Side-chain swaps in a minibinder against a bacterial cupin

The target, a bacterial cupin: MSTKRNIWKEFDLITEQWSPRVVADANGQSVKLAKIENQLVWHSHEKEDEIFLIMKGSVTIQYRDRDDVVLNEGDIHTVPKGVEHNPLASGECWVMLFEPKETAHTGNVQSDKTRSVEEQRASIDA

The starting binder, 84 residues long: GPPLATPAQFAELERMFLALQDEMRALMRQKRAVSAAPDGQSEAARRRRATISAELRVANAKMQVLEDYYREHGGESLMDLFGI

Here is the predicted structure of the unmutated complex.
Amino acid sequence: MSTKRNIWKEFDLITEQWSPRVVADANGQSVKLAKIENQLVWHSHEKEDEIFLIMKGSVTIQYRDRDDVVLNEGDIHTVPKGVEHNPLASGECWVMLFEPKETAHTGNVQSDKTRSVEEQRASIDA
Amino acid sequence: GPPLATPAQFAELERMFLALQDEMRALMRQKRAVSAAPDGQSEAARRRRATISAELRVANAKMQVLEDYYREHGGESLMDLFGI
Repeated sequence: MSTKRNIWKEFDLITEQWSPRVVADANGQSVKLAKIENQLVWHSHEKEDEIFLIMKGSVTIQYRDRDDVVLNEGDIHTVPKGVEHNPLASGECWVMLFEPKETAHTGNVQSDKTRSVEEQRASIDA
Repeated sequence: GPPLATPAQFAELERMFLALQDEMRALMRQKRAVSAAPDGQSEAARRRRATISAELRVANAKMQVLEDYYREHGGESLMDLFGI
């Protein structure tokens, strides 16, 4: 059986914005695809760097402590751990993300985080 | 510093954030539907999209308040629920 995934076909399966789809894992990292538009919230990730690779459209990574970074199709950028940022896309932007693989805690308690991780990984873990 | 939130308080903030996520997704769907309609380039459609965008900004502001409170009280980030 082929384990090949075509990223363009995987993007076609994404029907909700800001709803990442895990398409591959390697070396403790996940490759996620997402369609983003507008912005959500200023935030940071204390323990993980996050790579944005733009496949279609444009996004501005807004920062509080440094110049904003405009990313166009084919651009790649690392958001460093602990740095506050807020991605802003005026039109729909298709992004590939690289970040540490998340695993849900499997004890006797389901959490909203556990369900979110399961939703993101539904196609790859199926 | 500020007191740490309890697990029950974190769960409540997470539920509130997820409810705003659902609202945002619904508004984004409505916006796309306005654009896809036969009259999607009309002035009425442009006004409807502007209204939806204003609603999205309000939802964003509410999400920001929750994110700030969550992190101030010992959480990492509510954006983990989005996975981004």

The site is mostly loops. Binder helix 1 meets the stretch around target Trp18, helix 2 lies against target Leu40 to Trp42, and helix 3 reaches both stretches and a target helix carrying Asp112 and Lys113. Every structure and outcome here is a computed prediction, not a laboratory measurement. Each variant is ranked against the parent sequence, the best design so far.

Problem: The claim is that swapping binder Ser77 to Asp improves predicted binding. Agree or disagree?

Solution: Disagree; it is predicted to bind far worse. This loop serine only grazes target His43 and Ser44. The variant cannot be placed reliably on the target, so the cause is uncertain.

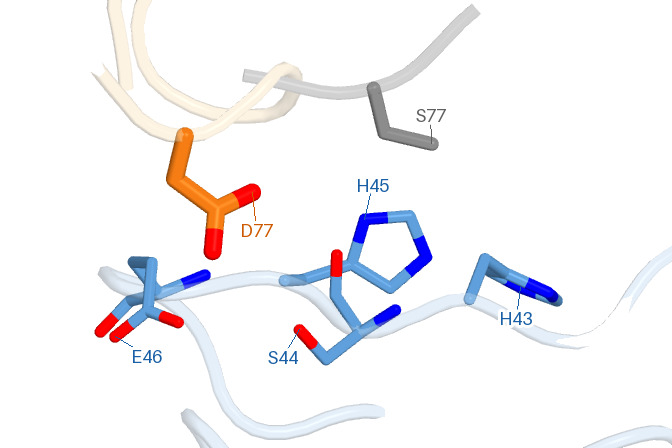
Ser77 to Asp, overlaid on the parent's pose, with the old side chain gray, the new one orange and target His43 to Glu46 blue. Throughout, dashed lines are the polar contacts of just the one model drawn; the description keeps to bonds found in a majority of the models.

Problem: True or false: binder Arg25 to Met with Glu67 to Thr would favor modelled binding.

Solution: False; the pair disfavors it. In helix 1, Arg25 hydrogen-bonds to target Ser19 and the Trp18 backbone, whereas methionine only rests against Trp18. Position 67 keeps its contact with target Val41. The lost bonds are a plausible cost, but neither swap is tested alone.

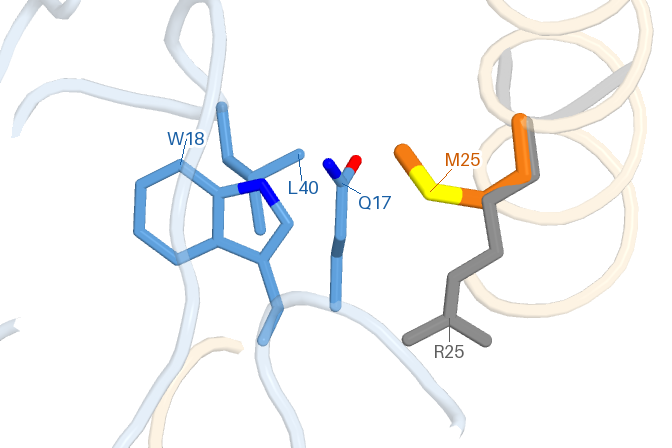
Arg25 to Met near target Gln17, Trp18 and Leu40, with the parent overlaid on the variant's pose.

Problem: With binder Met28 to Leu and Asn60 to Ile, which way does predicted binding move, if at all?

Solution: Upward, and this becomes the parent sequence. In helix 2, Ile60 gives up asparagine's hydrogen bonds to the target backbone but stays against Leu40, a natural hydrophobic partner. Leu28 sits more loosely by target Gln17 and Trp18 than methionine does. Either swap could be responsible.

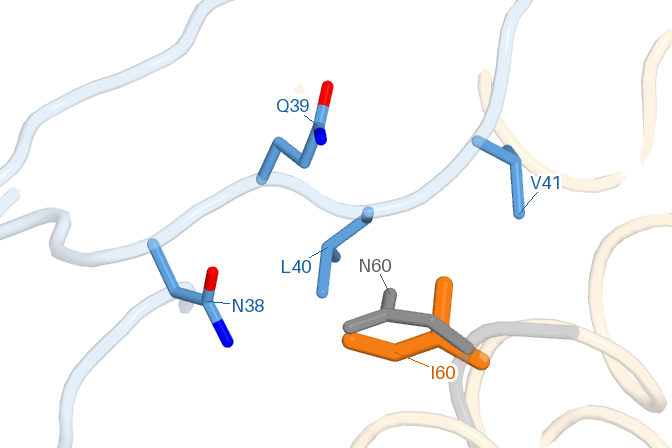
Asn60 to Ile beside target Asn38 to Val41.

Problem: Tag the prediction for binder Leu18 to Phe with Glu67 to Gln: better, worse or tie.

Solution: Worse. Both residues at position 18, in helix 1, lean on target Asp112, while Gln67 loses glutamate's contact with target Val41. Helix 3 contacts also shift, leaving no single clear cause.

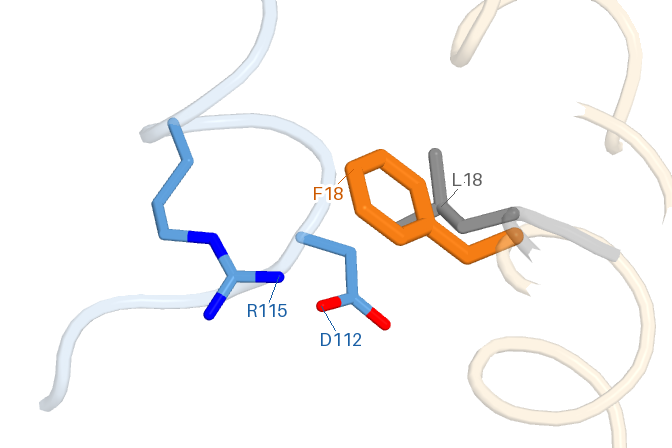
Leu18 to Phe beside target Asp112 and Arg115.

Problem: Is modelled complex formation favored or disfavored by binder Gln64 to Met?

Solution: Strongly disfavored, and no dependable bound arrangement emerges. In helix 2, Gln64 nestles against target Val41 and Trp42 and hydrogen-bonds to the Trp42 backbone. Methionine has similar length but no amide, suggesting that this bond is an anchor.

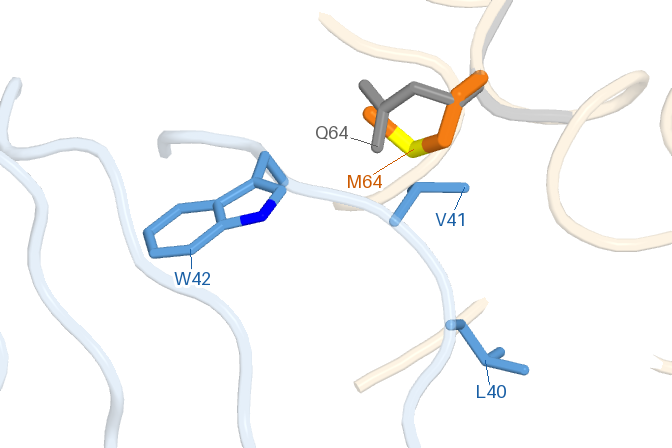
Gln64 to Met, overlaid on the parent's pose, with target Leu40, Val41 and Trp42.

Problem: Would swapping binder Phe82 to Val improve our design?

Solution: Yes, a predicted improvement, and it is carried forward. In the parent sequence, this helix 3 phenylalanine lies against polar target residues Asp112, Lys113 and Ser116. Valine instead meets Trp18 and Leu40, probably better company for a nonpolar side chain. Nearby, the binder backbone regains hydrogen bonds to target Ser116 and Lys32 seen in the starting design.

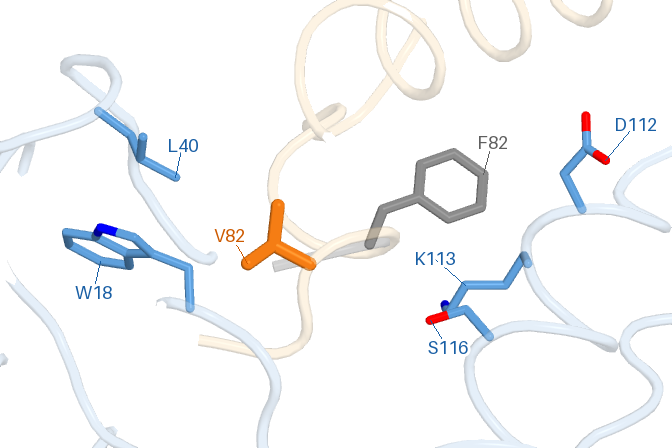
Phe82 to Val among target Trp18, Leu40, Asp112, Lys113 and Ser116.

Problem: The claim is that binder Arg71 to Gln strengthens predicted binding. Agree or disagree?

Solution: Disagree; it is about equal, so the parent sequence stays. The helix 2 arginine forms a salt bridge with target Glu84, while glutamine merely brushes Ser44. That bridge appears dispensable.

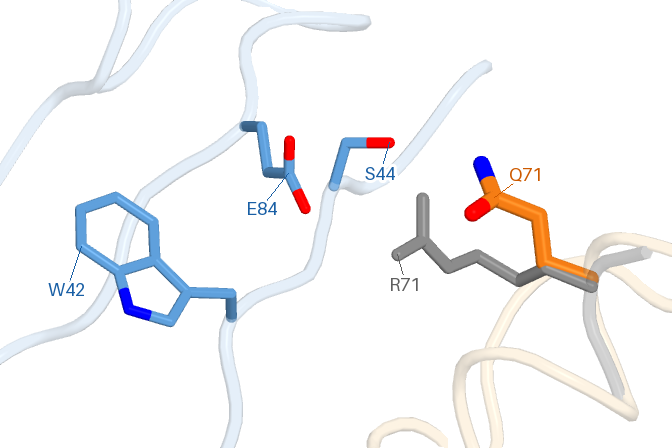
Arg71 to Gln near target Trp42, Ser44 and Glu84.

Problem: True or false: binder Met79 to His would favor computed binding.

Solution: False; the swap disfavors it. From helix 3, both side chains contact target Leu40, Val41 and His43, and histidine adds a hydrogen bond to His43. Flexible, nonpolar methionine probably suits this largely hydrophobic patch better than a polar ring does.

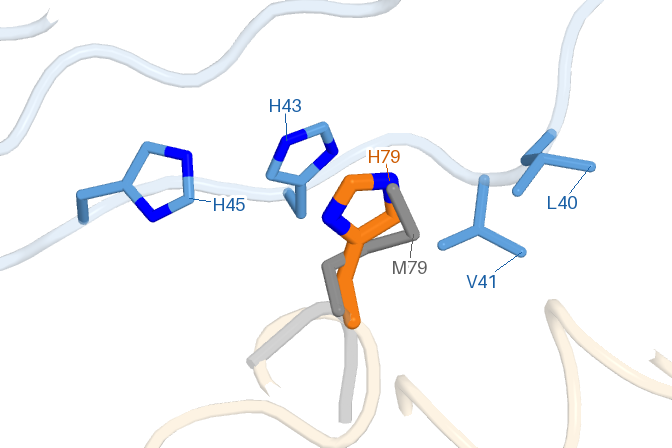
Met79 to His with target Leu40, Val41, His43 and His45.

Problem: For binder Asp80 to Gln, what is the direction of any change in predicted binding?

Solution: There is no clear change, and the swap is not kept. Both helix 3 residues touch target Lys113. Glutamine adds a hydrogen bond to it, perhaps offset by losing a negative charge near the lysine.

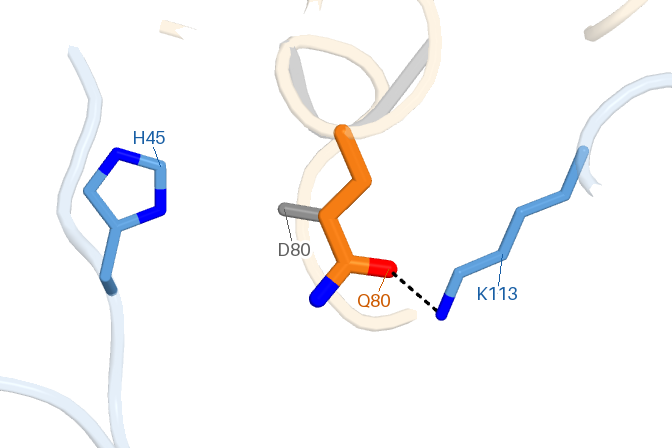
Asp80 to Gln with target His45 and Lys113.

Problem: Is binder Arg15 to Ala with Leu28 to Arg predicted to be better, worse or tied?

Solution: Tied, and neither helix 1 swap is kept. Position 15 hardly reaches target Asp112 either way. Leu28, which in this parent meets target Gln17 and Glu37, gives way to an arginine that holds only Gln17. Hydrogen bonds gained and lost elsewhere may cancel.

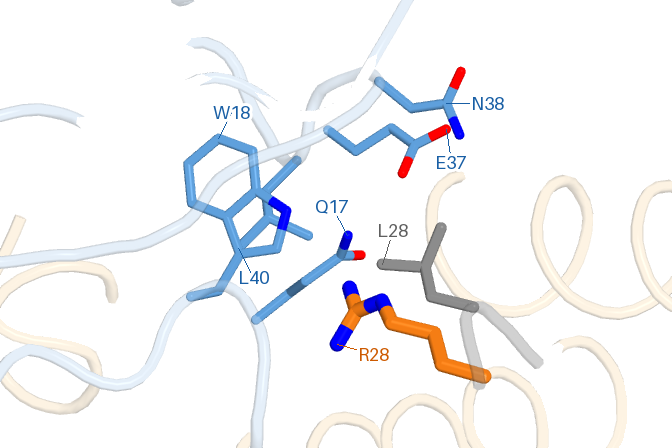
Leu28 to Arg near target Gln17, Trp18 and Glu37.

Problem: Does binder Ile60 to Trp favor or disfavor modelled complex formation?

Solution: It disfavors it heavily. Isoleucine sits against target Leu40, whereas tryptophan lies on Asn38 and Gln39 and hydrogen-bonds to the Gln39 backbone. The ring may be too bulky to settle beside Leu40, and the new bond does not appear to compensate.

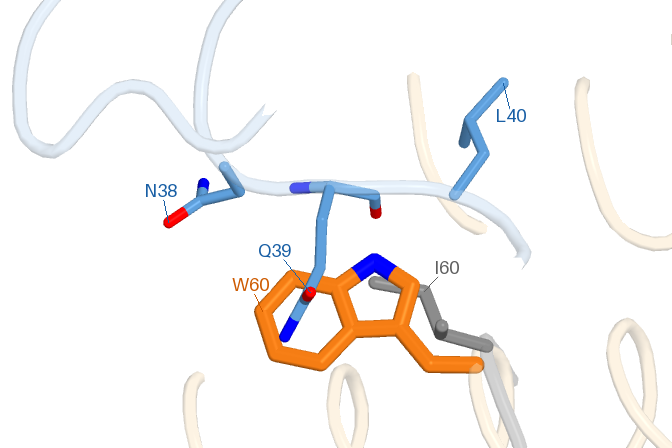
Ile60 to Trp beside target Asn38, Gln39 and Leu40.

Problem: Would swapping binder Met24 to Val improve on the parent sequence?

Solution: Yes, predicted binding improves, and this becomes the parent sequence. In helix 1, methionine presses on target Trp18 and Leu40, while valine scarcely reaches Leu40. The benefit may be indirect, with a smaller residue letting its neighbors settle: binder Phe17 now meets target Val41, and binder Gln21 and Arg25 gain hydrogen bonds to the target's Trp18 backbone and Ser19, respectively.

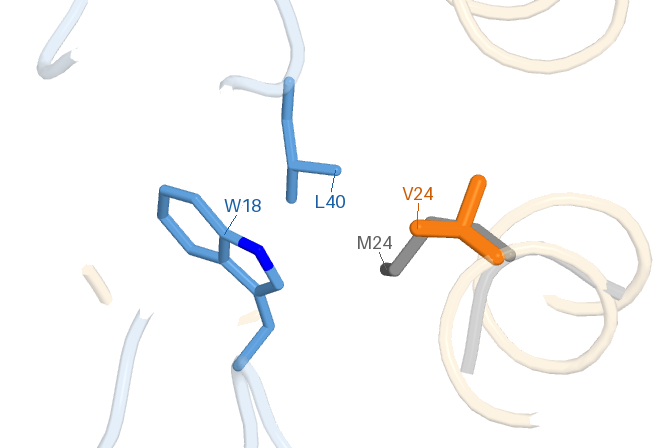
Met24 to Val with target Trp18 and Leu40.

Problem: The claim is that binder Glu76 to Asp gives better computed binding. Agree or disagree?

Solution: Disagree; it comes out about level, and Glu76 stays. The shorter loop side chain trades a salt bridge with target Lys47 for contact with Glu46 and a hydrogen bond to its backbone, apparently an even exchange.

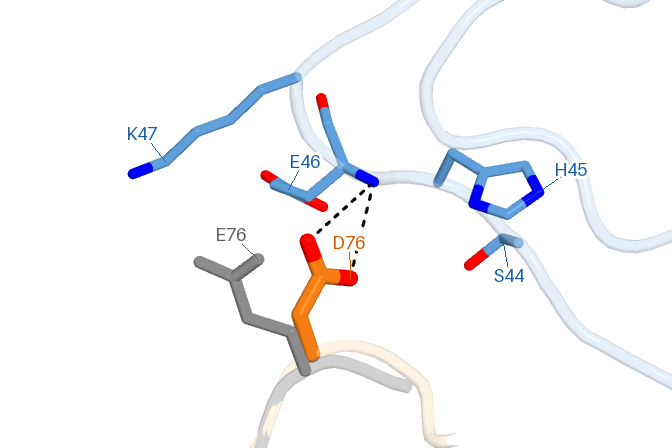
Glu76 to Asp beside target Ser44 to Lys47.

Problem: True or false: binder Phe17 to Met with Glu67 to Gln would favor predicted binding.

Solution: False; it is expected to weaken. Phe17 rests on target Val41, but methionine finds no lasting partner, and Gln67 here keeps its Val41 contact. Losing the ring may matter, though Gln67 also appears in an earlier setback and cannot be cleared.

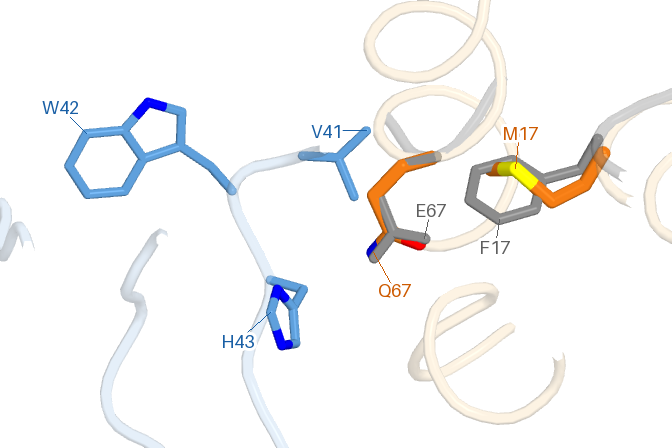
Phe17 to Met and Glu67 to Gln around target Val41, Trp42 and His43.

Problem: Which way, if any, does binder Arg32 to Gln move modelled binding?

Solution: Neither way, so the parent sequence stands. This helix 1 arginine only skims target Gln17, Glu37 and Glu92. Glutamine hydrogen-bonds to Glu92, but such a bond may offer little over bonding to water.

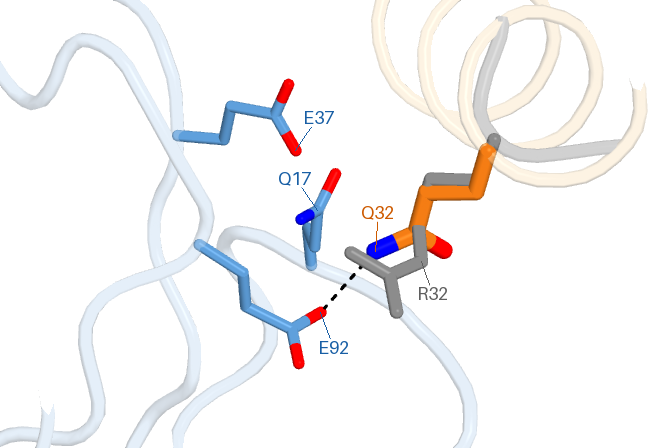
Arg32 to Gln near target Gln17, Glu37 and Glu92.

Problem: Tag the prediction for binder Gly83 to Tyr: better, worse or tie.

Solution: Worse. The backbone of this loop glycine hydrogen-bonds to target Lys32. Tyrosine loses that bond, although it contacts Lys32, Glu99 and Glu102 and hydrogen-bonds to the last. Glycine may allow a backbone shape that tyrosine cannot easily adopt.

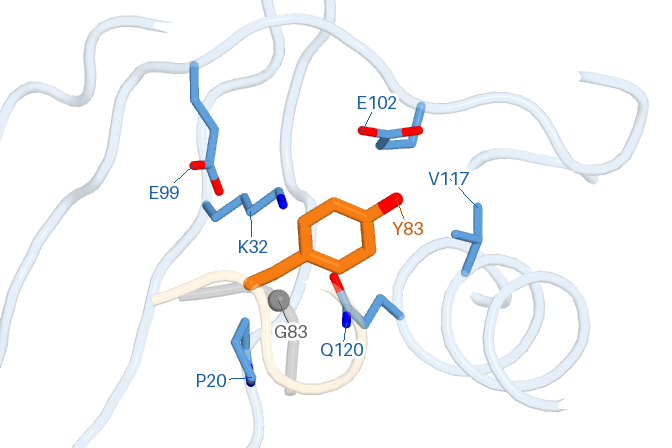
Gly83 to Tyr with target Lys32, Glu99 and Glu102.

The best design of the series carries Met24 to Val, Met28 to Leu, Asn60 to Ile and Phe82 to Val. It is predicted to bind far better than the start, with a confidently modelled interface.

Its sequence: GPPLATPAQFAELERMFLALQDEVRALLRQKRAVSAAPDGQSEAARRRRATISAELRVAIAKMQVLEDYYREHGGESLMDLVGI

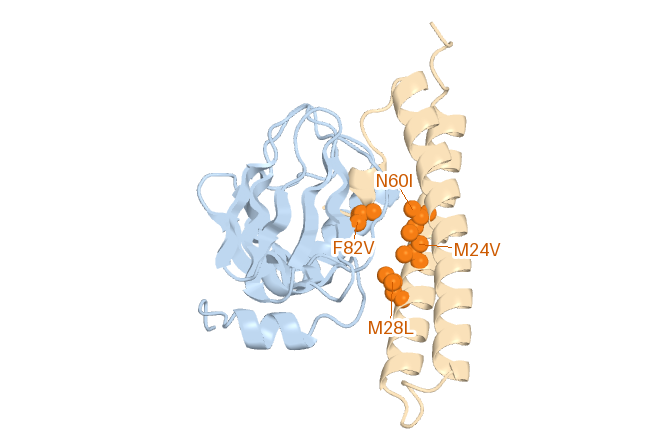
The whole final complex, with the target pale blue, the binder pale orange and side chains that differ from the start as orange spheres.

What does this cupin want from a binder? The predictions favor nonpolar side chains of well-matched size around target Trp18, Leu40 and Val41: isoleucine at binder position 60, methionine at 79, valine at 82 and possibly phenylalanine at 17. A compact valine at 24 seems to help its neighbors engage.

They also favor polar groups that reach the backbone of the target's loops, above all binder Gln64 at target Trp42, and probably binder Arg25 at target Gln17 and Trp18. In the binder's own loops, the small Ser77 and Gly83 are worth keeping, while positions 32, 71, 76 and 80 tolerate the polar swaps tried.

The predictions argue against aspartate at binder position 77, methionine at 64, histidine at 79 and large aromatic rings at 60 or 83. Several swaps make a new hydrogen bond with no predicted gain, so a side chain's overall fit appears to be the better guide.